Biochemist: Let's set out the two molecules first. The target is a bacterial peptide ABC transporter substrate-binding protein, possibly just one domain of it.
Target sequence: MPTIQVEGRGSFQVEEGTKLVLALEDNDVDILHRCGGNARCTTCRVEVLAGDAGPVEEAEAKILDAKGFREENIRLSCQIRVQSDLTVKPVMTATDSGMDPGTRPQD
The binder is an antibody Fv, with its heavy (HC) and light (LC) variable chains.
Starting binder sequences: VH: QVQLVESGAEVKKPGSSVKVSCKASGGSLSTGAISWVRQAPGRGLEWMGRFFPAKDEANYAQNFPGRVTITADKSTSTVYMELRSLTSDDTAVYYCAREFGTYAMAVWGQGTMVTVSS VL: AIRMTQSPSTLSASVGDRVTITCRASQTIYTRLAWYQQKPGKAPKLLIYDADELMSGVPSRFSGSGSGTEFTLTISSLQPDDFATYYCQQGKQDEEFTFGQGTRLEIK

A model of the two together, with the target as the first chain:
């Protein structure tokens, strides 16, 4: 079972293929997902500090390129299926913003 | 959710130091960086520096060479900003703010007025 | 440090007007630009992050646009509550944060 390390918050294990944004939310990480996990916003973004987050599909690539996030090791957690150990840093959280996280993303 | 509560107003003499506190009442210091921003009366906003609780590190603006130290006490969820060698040009309201999205400042303290007079 | 230049410095407008405030960066900041509203005696309030993303609870008459070096804040139909000073702020990775000089919006 892959281990997800979250900078400054500890770690947890998930089933292989779990959507990262859901893994974070279900393990008490208050990451934002304001568009509901549809690659139409960037509030679910994470910094990938270590590990292989997998391929960047067309919808994710378009928004990351438009925002210049490719240069910053940024991925959208709603677009990552966990296949192996990852170390990540959530960028935008409810605690830091006072915002509601948004609708729970679909699996 | 997170509220930032700053310490009370200060009146200081030139040449002294001031230490302003910023307490996170609704959350943990480990969630994100805290910035310090000041505003002289009738003037604009000036970023002073930021503290990363997870790394126990700080970065400082070039305009305050050697005069600013930002520290934290995780047990009390409090960040401190100390400004040394005060002059009348340092008279300002000092804000702490929690960063969101690694730069935007979504949650602000109420501000601490520091008056430096001879 | 990246210099942020706001214009105009002061803007007078009537209720119902469309208002635009411009912020220019001395080098590309991609979309790492925030807009703040500040009323006298109060802390700044974050309105927009990432150039065009509206904070929860901010009226939809506020909008932002731009990327690279030129950014705008638009109020589509000015209301009396919008009297305030507005600041832009860049947050480019690995740089000091800097604010624009501010735009004081006065309601005629």
């Amino acid at each position: 079972m892959p281990t997800i390390q979250v900078e400054g918050r500890g770690s947890f294990q998930v089933e292989e293929g779990t959507k990262l944004v859901l893994a974070l939310e279900d393990n008490d990480v208050d990451i934002l997902h304001r568009c509901g996990g549809n690659a139409r916003c960037t509030t679910c973004r994470v910094e990938v500090l270590a590990g292989d987050a997998g391929p960047v599909e067309e919808a994710e690539a378009k928004i990351l390129d438009a925002k210049g996030f490719r240069e910053e090791n940024i991925r959208l957690s709603c677009q990552i299926r966990v296949q192996s150990d990852l170390t990540v840093k959530p960028v935008m959280t409810a605690t830091d913003s006072g915002m509601d996280p948004g609708t729970r993303p679909q699996d | 959710q997170v509220q930032l509560v700053e310490s009370g107003a200060e009146v200081k003499k030139p040449g002294s130091s001031v230490k302003v506190s910023c307490k996170a009442s609704g959350g943990s210091l480990s969630t994100g960086a805290i910035s310090w921003v000041r505003q002289a009366p009738g003037r604009g906003l000036e970023w002073m520096g930021r503290f990363f609780p997870a790394k126990d590190e700080a970065n400082y603006a070039q305009n305050f060479p050697g005069r600013v130290t930002i520290t934290a006490d995780k047990s009390t969820s409090t960040v401190y900003m100390e400004l040394r060698s005060l002059t009348s040009d340092d008279t300002a309201v000092y804000y702490c703010a929690r960063e969101f999205g690694t730069y935007a400042m979504a949650v602000w303290g109420q501000g601490t007025m520091v008056t430096v007079s001879s | 440090a990246i210099r942020m230049t706001q214009s105009p410095s002061t803007l007078s407008a009537s209720v119902g007007d469309r208002v635009t405030i411009t912020c220019r960066a001395s080098q590309t900041i991609y979309t790492r630009l925030a807009w703040y509203q500040q009323k006298p005696g109060k802390a700044p309030k974050l309105l927009i992050y990432d150039a065009d993303e509206l904070m929860s609870g901010v009226p939809s008459r506020f909008s932002g646009s731009g990327s690279g070096t030129e950014f705008t804040l638009t109020i589509s139909s000015l209301q009396p509550d919008d009297f305030a000073t507005y600041y832009c702020q860049q947050g480019k990775q690995d740089e000091e944060f800097t604010f624009g000089q501010g735009t004081r919006l006065e309601i005629k």
Where do they meet?

Structural biologist: On a largely charged surface. Keep in mind that every structure and every verdict here is computed: a model's opinion of the interface, not a laboratory measurement. Numbering simply runs along each chain as shown. In the starting model, HC Arg98 forms a salt bridge with target Asp96, and HC Phe100 packs against target Leu32, Met92, Ser97 and Met99. On the light chain, Arg32 pairs with target Glu72, Asp50 with target Arg45, and Asp52 and Glu53 with target Lys67. LC Tyr49 sits against target Met92. That design is our first template.

Biochemist: The first candidate carries three substitutions: HC Arg98 to Asn and HC Gly101 to Lys, both in CDR-H3, plus LC Tyr49 to Glu in the framework. Is the set predicted to be harmful or helpful to the complex?

Structural biologist: Harmful, by a large predicted margin, so the template stays. Arg98 had its salt bridge with target Asp96, Tyr49 packed on target Met92, and Gly101 was only lightly in contact with target Arg45, Val91 and Met92. None of the replacements is placed reliably. Losing a positive charge opposite an acid may contribute, but the three effects can't be separated.

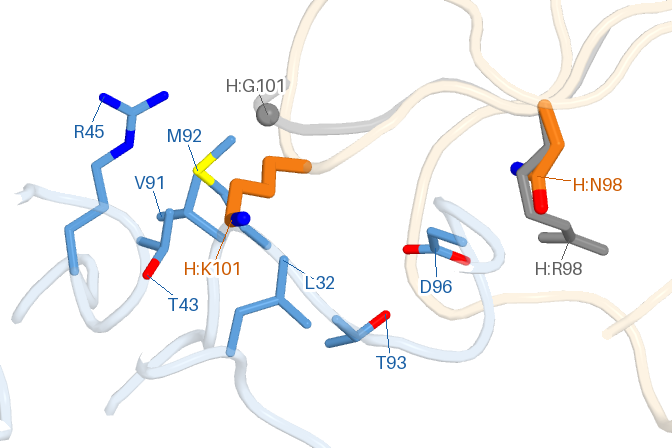
HC Arg98 to Asn and HC Gly101 to Lys, with old side chains gray, new ones orange and target Leu32, Thr43, Arg45, Val91, Met92, Thr93 and Asp96 blue; the variant is laid onto the earlier design's pose. In every panel, a dashed line is a polar contact in that particular model; only those that persist from model to model count as bonds in the text.

Biochemist: Next, another triple: HC Glu99 to Leu, HC Gly101 to Tyr and LC Asp50 to Gly, the last in CDR-L2. Would this candidate be expected to outcompete the template?

Structural biologist: No, it is predicted to lose heavily, and the template is unchanged. LC Asp50 had a salt bridge with target Arg45, which glycine, lacking a charged side chain, cannot make. Glu99 and Gly101 had only slight contacts, the former with target Asp96. Again the new residues have no dependable position, and the blame can't be divided among them.

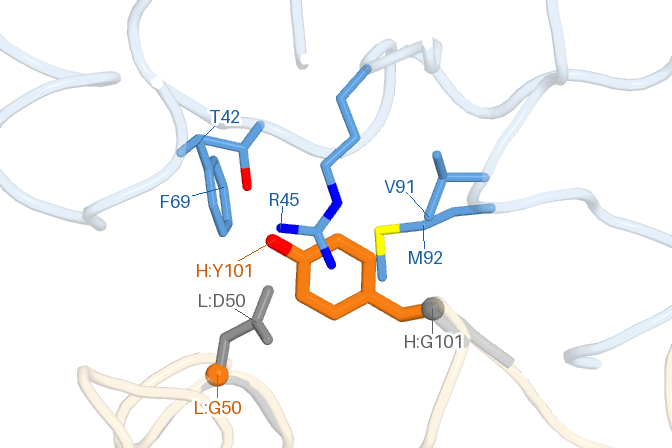
HC Gly101 to Tyr and LC Asp50 to Gly, shown with target Thr42, Arg45, Phe69, Val91 and Met92; the variant is laid onto the earlier design's pose.

Biochemist: Now a single substitution in CDR-H2, HC Lys55 to Tyr. Does it leave predicted binding intact?

Structural biologist: No, the prediction is that it impairs binding, so the template stands. Lys55 lies at the edge of the site, in slight contact with target Glu7. Tyr55 is not placed with confidence. One plausible reason is the loss of a positive charge near that acid.

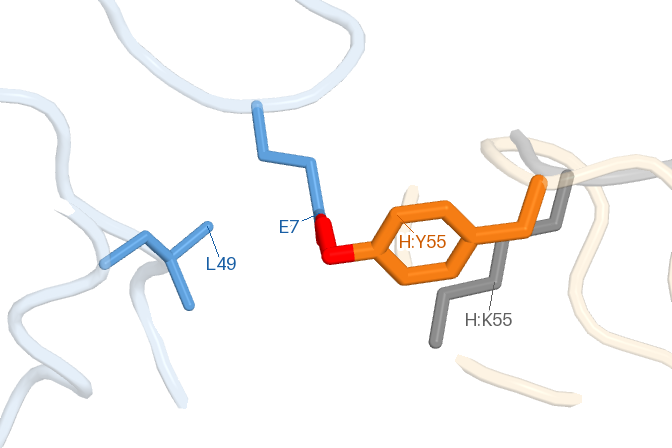
HC Lys55 to Tyr, shown with target Glu7 and Leu49.

Biochemist: On to CDR-L2, with LC Ser56 to Asp. Predicted harmful or helpful?

Structural biologist: Helpful, according to the model, and this candidate becomes the template. Ser56 packed on target Met99. Asp56 keeps that contact, adds a salt bridge with target Arg34, and its side chain hydrogen-bonds to the backbone of target Asp100. The likely benefit is a negative charge facing an arginine.

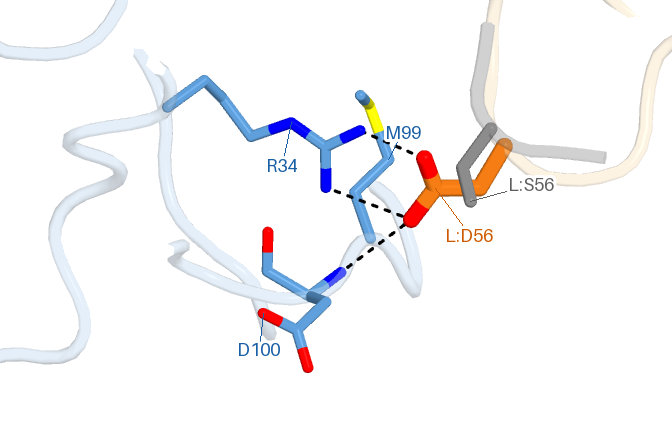
LC Ser56 to Asp, shown with target Arg34, Met99 and Asp100.

Biochemist: With Asp56 in place, take LC Arg32 to Tyr in CDR-L1. Would that be expected to outcompete the template?

Structural biologist: Plausibly not; the two are predicted to be evenly matched, and the template keeps Arg32. The arginine packed on target Phe69 and paired with target Glu72. Tyr32 still packs on Phe69 and forms a hydrogen bond with target Glu71, while LC Gln93 loses its packing on Glu72. Retained packing and a new polar contact may offset the lost charge pair.

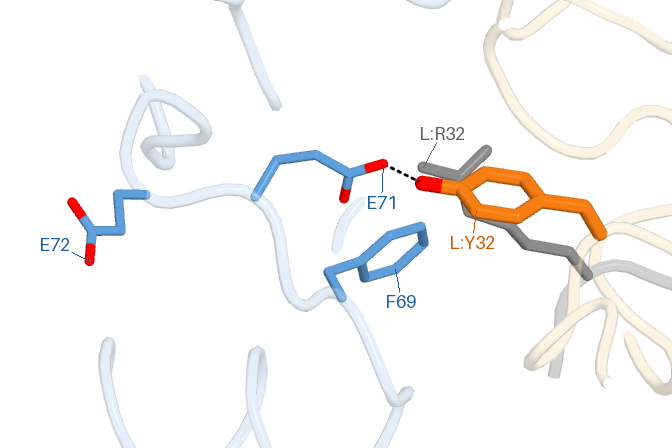
LC Arg32 to Tyr, shown with target Phe69, Glu71 and Glu72.

Biochemist: Back to CDR-H3 for HC Tyr103 to Asp. Does predicted binding survive?

Structural biologist: Yes, and it is predicted to improve, so Asp103 joins Asp56 in the template. Tyr103 had no steady contact with the target; Asp103 forms a salt bridge with target Arg45. The light chain rearranges: Asp50 leaves Arg45 for target Lys67, Tyr30 also packs on Lys67, and Arg32 loses its pairing with Glu72. The extra acid beside a basic patch probably helps.

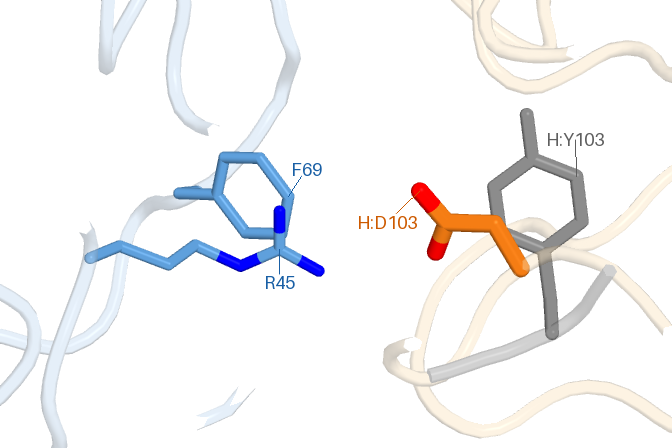
HC Tyr103 to Asp, shown with target Arg45 and Phe69; the old binder is laid onto the new pose.

Biochemist: In CDR-H1, consider HC Thr31 to Glu. Harmful or helpful, by prediction?

Structural biologist: Neither; it is predicted to be roughly neutral, and the template keeps Thr31. In the current model that threonine has no steady target contact. Glu31 packs on target Arg9 and forms a salt bridge with it. That is sensible charge pairing, yet the contacts don't explain why it brings no predicted gain.

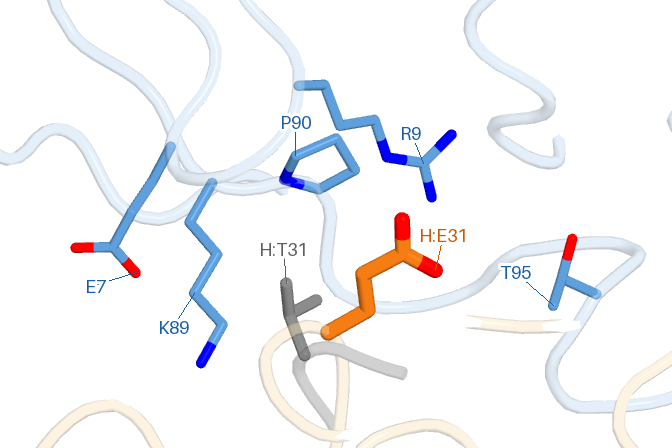
HC Thr31 to Glu, shown with target Glu7, Arg9, Lys89, Pro90 and Thr95.

Biochemist: And the opposite charge at that position, HC Thr31 to Lys? Would it be expected to beat the template?

Structural biologist: No, it is predicted to lose, and Thr31 remains. Lys31 packs on target Thr95 but lies near target Arg9, so two positive charges sit close together. That repulsion is the likely problem. LC Arg32 regains its salt bridge with target Glu72, which evidently doesn't compensate in the model.

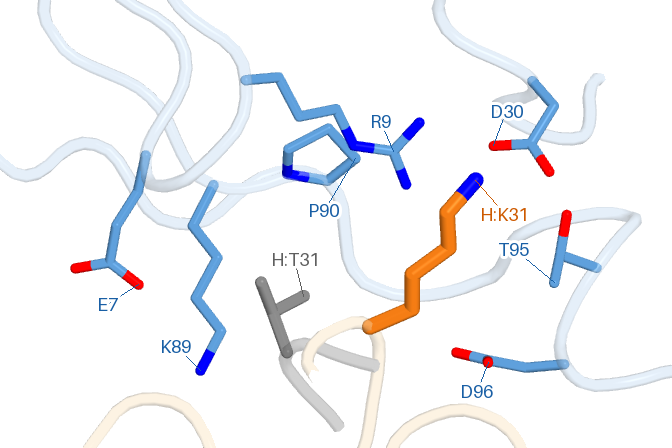
HC Thr31 to Lys, shown with target Glu7, Arg9, Asp30, Lys89, Pro90, Thr95 and Asp96.

Biochemist: Let's isolate a CDR-H3 position from the first triple: HC Arg98 to Asp. Is predicted binding left intact?

Structural biologist: No, it is severely impaired in the prediction, and the template keeps Arg98. The arginine packs on target Asp96 and forms a salt bridge with it. Asp98 still packs there, but now acid faces acid. Swapping attraction for repulsion is the probable reason.

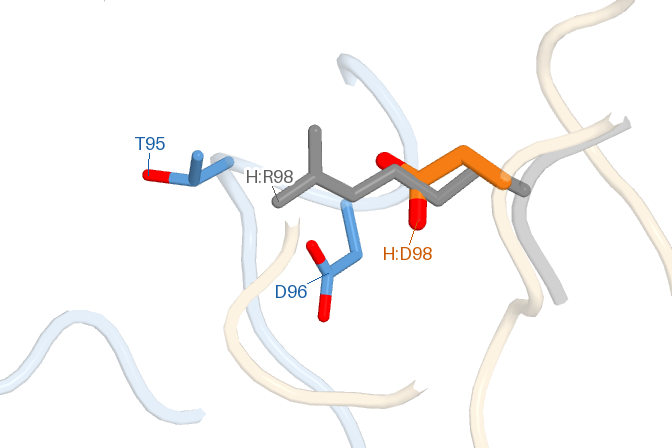
HC Arg98 to Asp, shown with target Thr95 and Asp96.

Biochemist: LC Tyr49 was in that triple too. Taken alone, is LC Tyr49 to Asp predicted to be harmful or helpful?

Structural biologist: Harmful, and strongly so in the prediction; Tyr49 stays in the template. Its ring packs on target Thr43, Met92 and Met99. The model finds no trustworthy placement for Asp49. A small charged side chain is probably a poor substitute for an aromatic one beside two methionines.

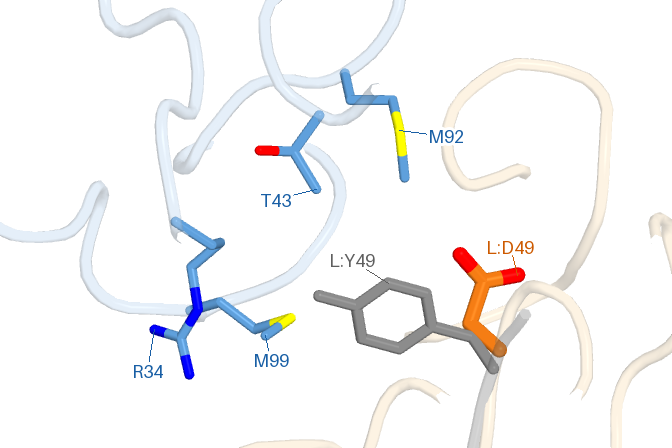
LC Tyr49 to Asp, shown with target Arg34, Thr43, Met92 and Met99.

Biochemist: What about LC Tyr30 to Lys in CDR-L1? Would that candidate be expected to outcompete the template?

Structural biologist: Plausibly not; they look level in the prediction, and Tyr30 is kept. Tyr30 packs on target Lys67 and Gly68. Lys30 keeps the Gly68 contact and gains a salt bridge with target Glu72. Around it, LC Asp50 swings from Lys67 back to target Arg45, while HC Asp103 loses its pairing with Arg45. Gains and losses seem to cancel.

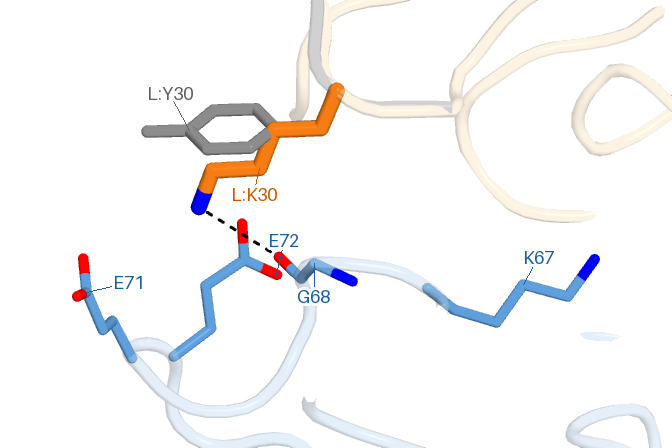
LC Tyr30 to Lys, shown with target Lys67, Gly68, Glu71 and Glu72; the old binder is laid onto the new pose.

Biochemist: Now the residue introduced earlier in CDR-L2: LC Asp56 to Asn, close in size but uncharged. Does predicted binding hold?

Structural biologist: No, the predicted loss is large, so Asp56 remains in the template. Asn56 still packs on target Met99, but the salt bridge with target Arg34 and the hydrogen bond to the Asp100 backbone are gone. LC Asp50 also loses its contacts with target Lys67. Since size barely changes, the missing negative charge is the likeliest cause.

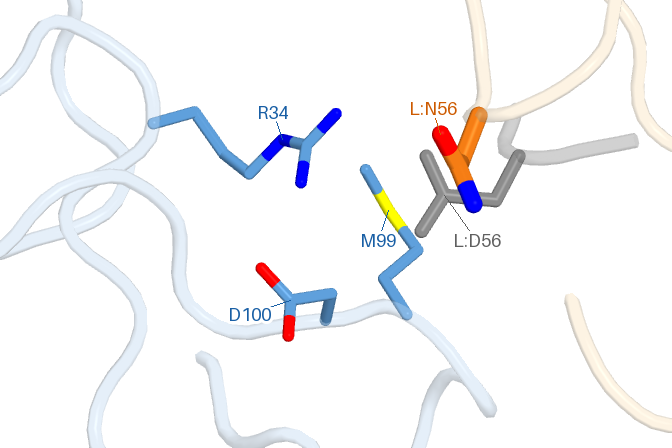
LC Asp56 to Asn, shown with target Arg34, Met99 and Asp100.

Biochemist: At the center of CDR-H3, HC Phe100 to Lys. Harmful or helpful, by prediction?

Structural biologist: Harmful, with a large predicted drop; the template keeps Phe100. The phenylalanine packs on target Leu32, Met92 and Ser97. Lys100 gives all that up for a salt bridge with target Asp96, and HC Ala106 loses its packing on Ser97. A charged chain probably can't replace hydrophobic packing here.

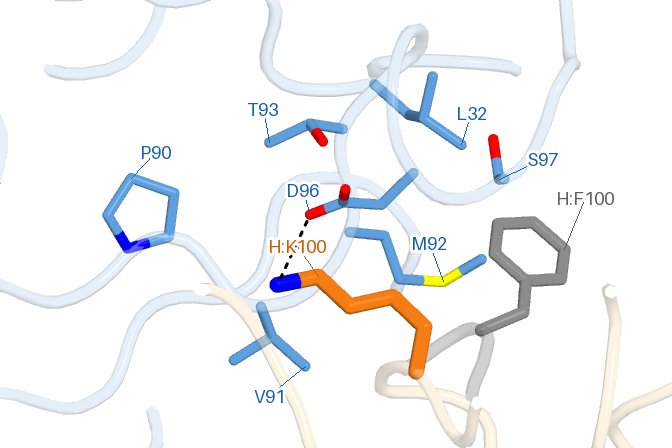
HC Phe100 to Lys, shown with target Leu32, Pro90, Val91, Met92, Thr93, Asp96 and Ser97.

Biochemist: A much smaller change in the same loop is HC Ala106 to Gly. Would it be expected to beat the template?

Structural biologist: No, it is predicted to lose, and Ala106 stays. Alanine packs on target Ser97; Gly106 makes only slight contact with Ser97 and Asp96. The backbone of HC Gly101 gains a hydrogen bond to target Arg45, without rescuing the result. Losing even one methyl group may cost useful packing.

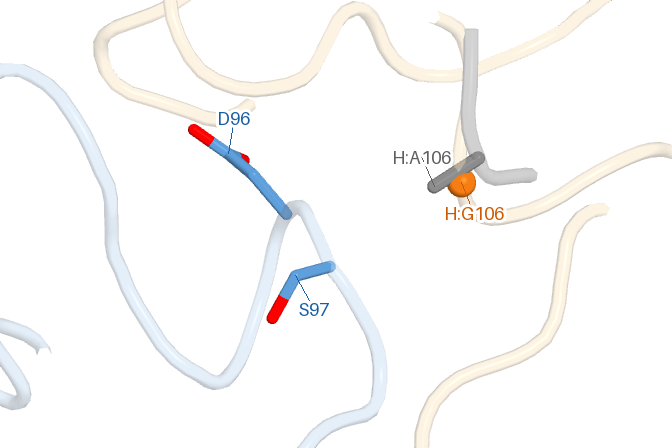
HC Ala106 to Gly, shown with target Asp96 and Ser97.

Biochemist: Return to position 100, this time staying hydrophobic: HC Phe100 to Ile. Is predicted binding left intact?

Structural biologist: No, it is impaired in the prediction, and Phe100 is retained. Ile100 still packs on target Met92 and Ser97 but no longer reaches Leu32. Several polar contacts appear elsewhere, including LC Arg32 with target Glu72 and LC Asp52 with target Lys67, yet the verdict is still worse. The smaller, non-aromatic side chain probably fills the patch less well.

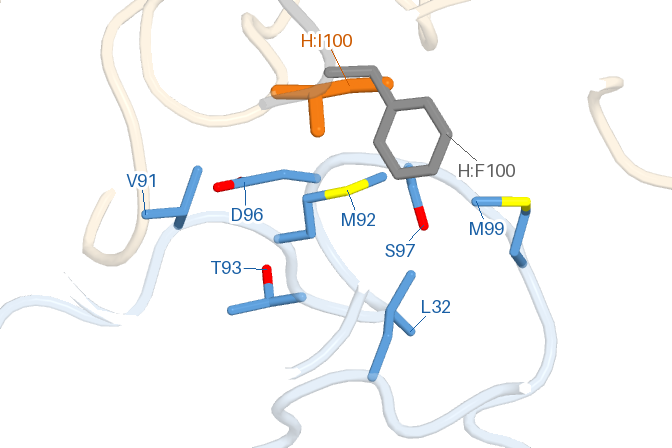
HC Phe100 to Ile, shown with target Leu32, Val91, Met92, Thr93, Asp96, Ser97 and Met99.

Biochemist: LC Asp50 has switched partners more than once. Is LC Asp50 to Ala predicted to be harmful or helpful?

Structural biologist: Harmful, in the model's view, so the template keeps Asp50. The aspartate packs on target Lys67 and forms a salt bridge with it. Ala50 has only a hydrogen bond from its own backbone to Lys67. LC Asp52 picks up a salt bridge with Lys67, but LC Tyr30 loses its packing there. Removing an acid from a basic patch is the likely cost.

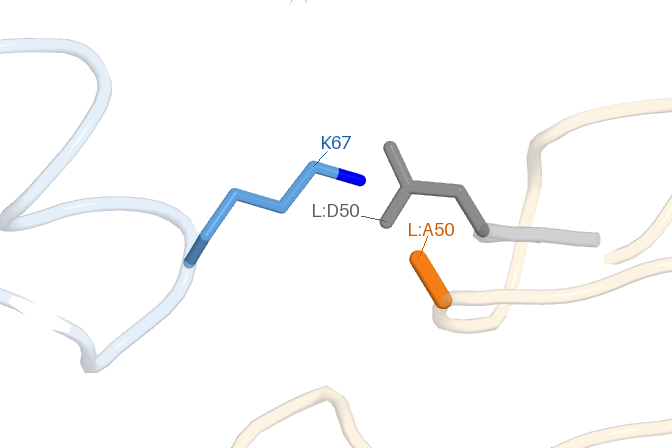
LC Asp50 to Ala, shown with target Lys67.

Biochemist: Another triple: HC Thr31 to Glu again, with HC Thr102 to Arg in CDR-H3 and LC Thr31 to Ser in CDR-L1. Would it be expected to outcompete the template?

Structural biologist: Yes, plausibly it would; it is predicted to be better, and all three substitutions enter the template. Glu31 again pairs with target Arg9. Thr102 had grazed target Arg45, whereas Arg102 packs on target Glu47, Ile74 and Val91, with salt bridges to Glu47 and Glu72. LC Ser31 keeps packing on target Lys67 but loses a hydrogen bond to it. HC Asp103 releases Arg45, and LC Asp50 releases Lys67. Glu31 alone was neutral, and the other two were never tried singly, so the credit stays shared, though Arg102's new charge pairs are a reasonable suspect.

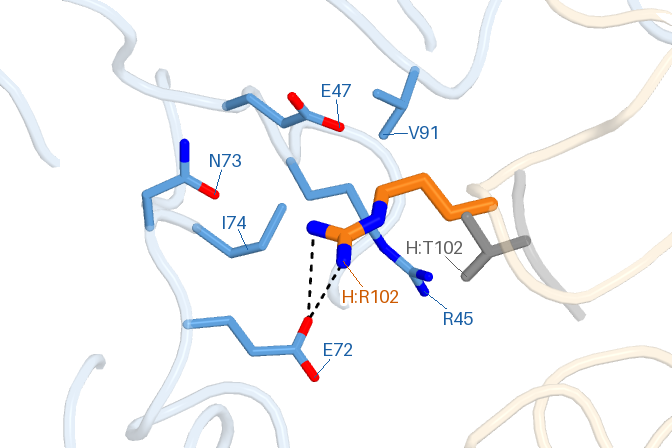
HC Thr102 to Arg, shown with target Arg45, Glu47, Glu72, Asn73, Ile74 and Val91.

Biochemist: So which design stands as the overall best?

Structural biologist: This one, predicted to be far better than the start. It carries HC Glu31, Arg102 and Asp103, with LC Ser31 and Asp56.
Final binder sequences: VH: QVQLVESGAEVKKPGSSVKVSCKASGGSLSEGAISWVRQAPGRGLEWMGRFFPAKDEANYAQNFPGRVTITADKSTSTVYMELRSLTSDDTAVYYCAREFGRDAMAVWGQGTMVTVSS VL: AIRMTQSPSTLSASVGDRVTITCRASQTIYSRLAWYQQKPGKAPKLLIYDADELMDGVPSRFSGSGSGTEFTLTISSLQPDDFATYYCQQGKQDEEFTFGQGTRLEIK

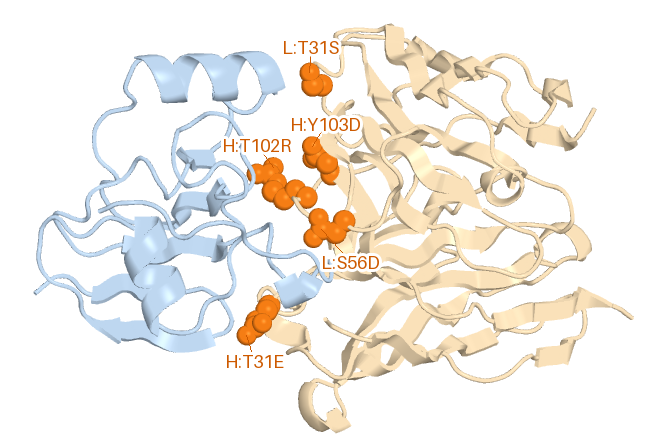
The whole final complex, target pale blue and binder pale orange, with side chains that differ from the start shown as orange spheres.

Biochemist: What, then, does this target want from a binder?

Structural biologist: The predictions favor a hydrophobic center ringed by matched charges. At the center, HC 100 wants a large aromatic: Ile is predicted worse and Lys far worse. LC 49 favors Tyr over an acid, and HC 106 favors Ala over Gly.

Around that, acids should face the target's basic residues. LC 56 wants Asp, opposite Arg34; neither Ser nor Asn does as well. LC 50 also wants Asp, which pairs with Arg45 in the final model and with Lys67 in others. Asp is favored over Tyr at HC 103, although its salt bridge with Arg45 is absent from the final model.

Basic residues should face the target's acids. HC 98 wants Arg opposite Asp96, and an acid there is predicted to be very costly. HC 55 favors Lys over Tyr. Arg at HC 102 looks promising near Glu47 and Glu72, but it was only tested in company.

Biochemist: And where is there freedom, or danger?

Structural biologist: LC 30 and LC 32 look tolerant: Lys for Tyr at the first and Tyr for Arg at the second are both predicted neutral. HC 31 accepts Glu but not Lys, which sits too near Arg9. HC Gly101 is unresolved, because its replacements appeared only within losing triples; in the final model its backbone bonds to Arg45 and Val91. Above all, the predictions advise against placing like charges together, or trading the central hydrophobic packing for a new salt bridge.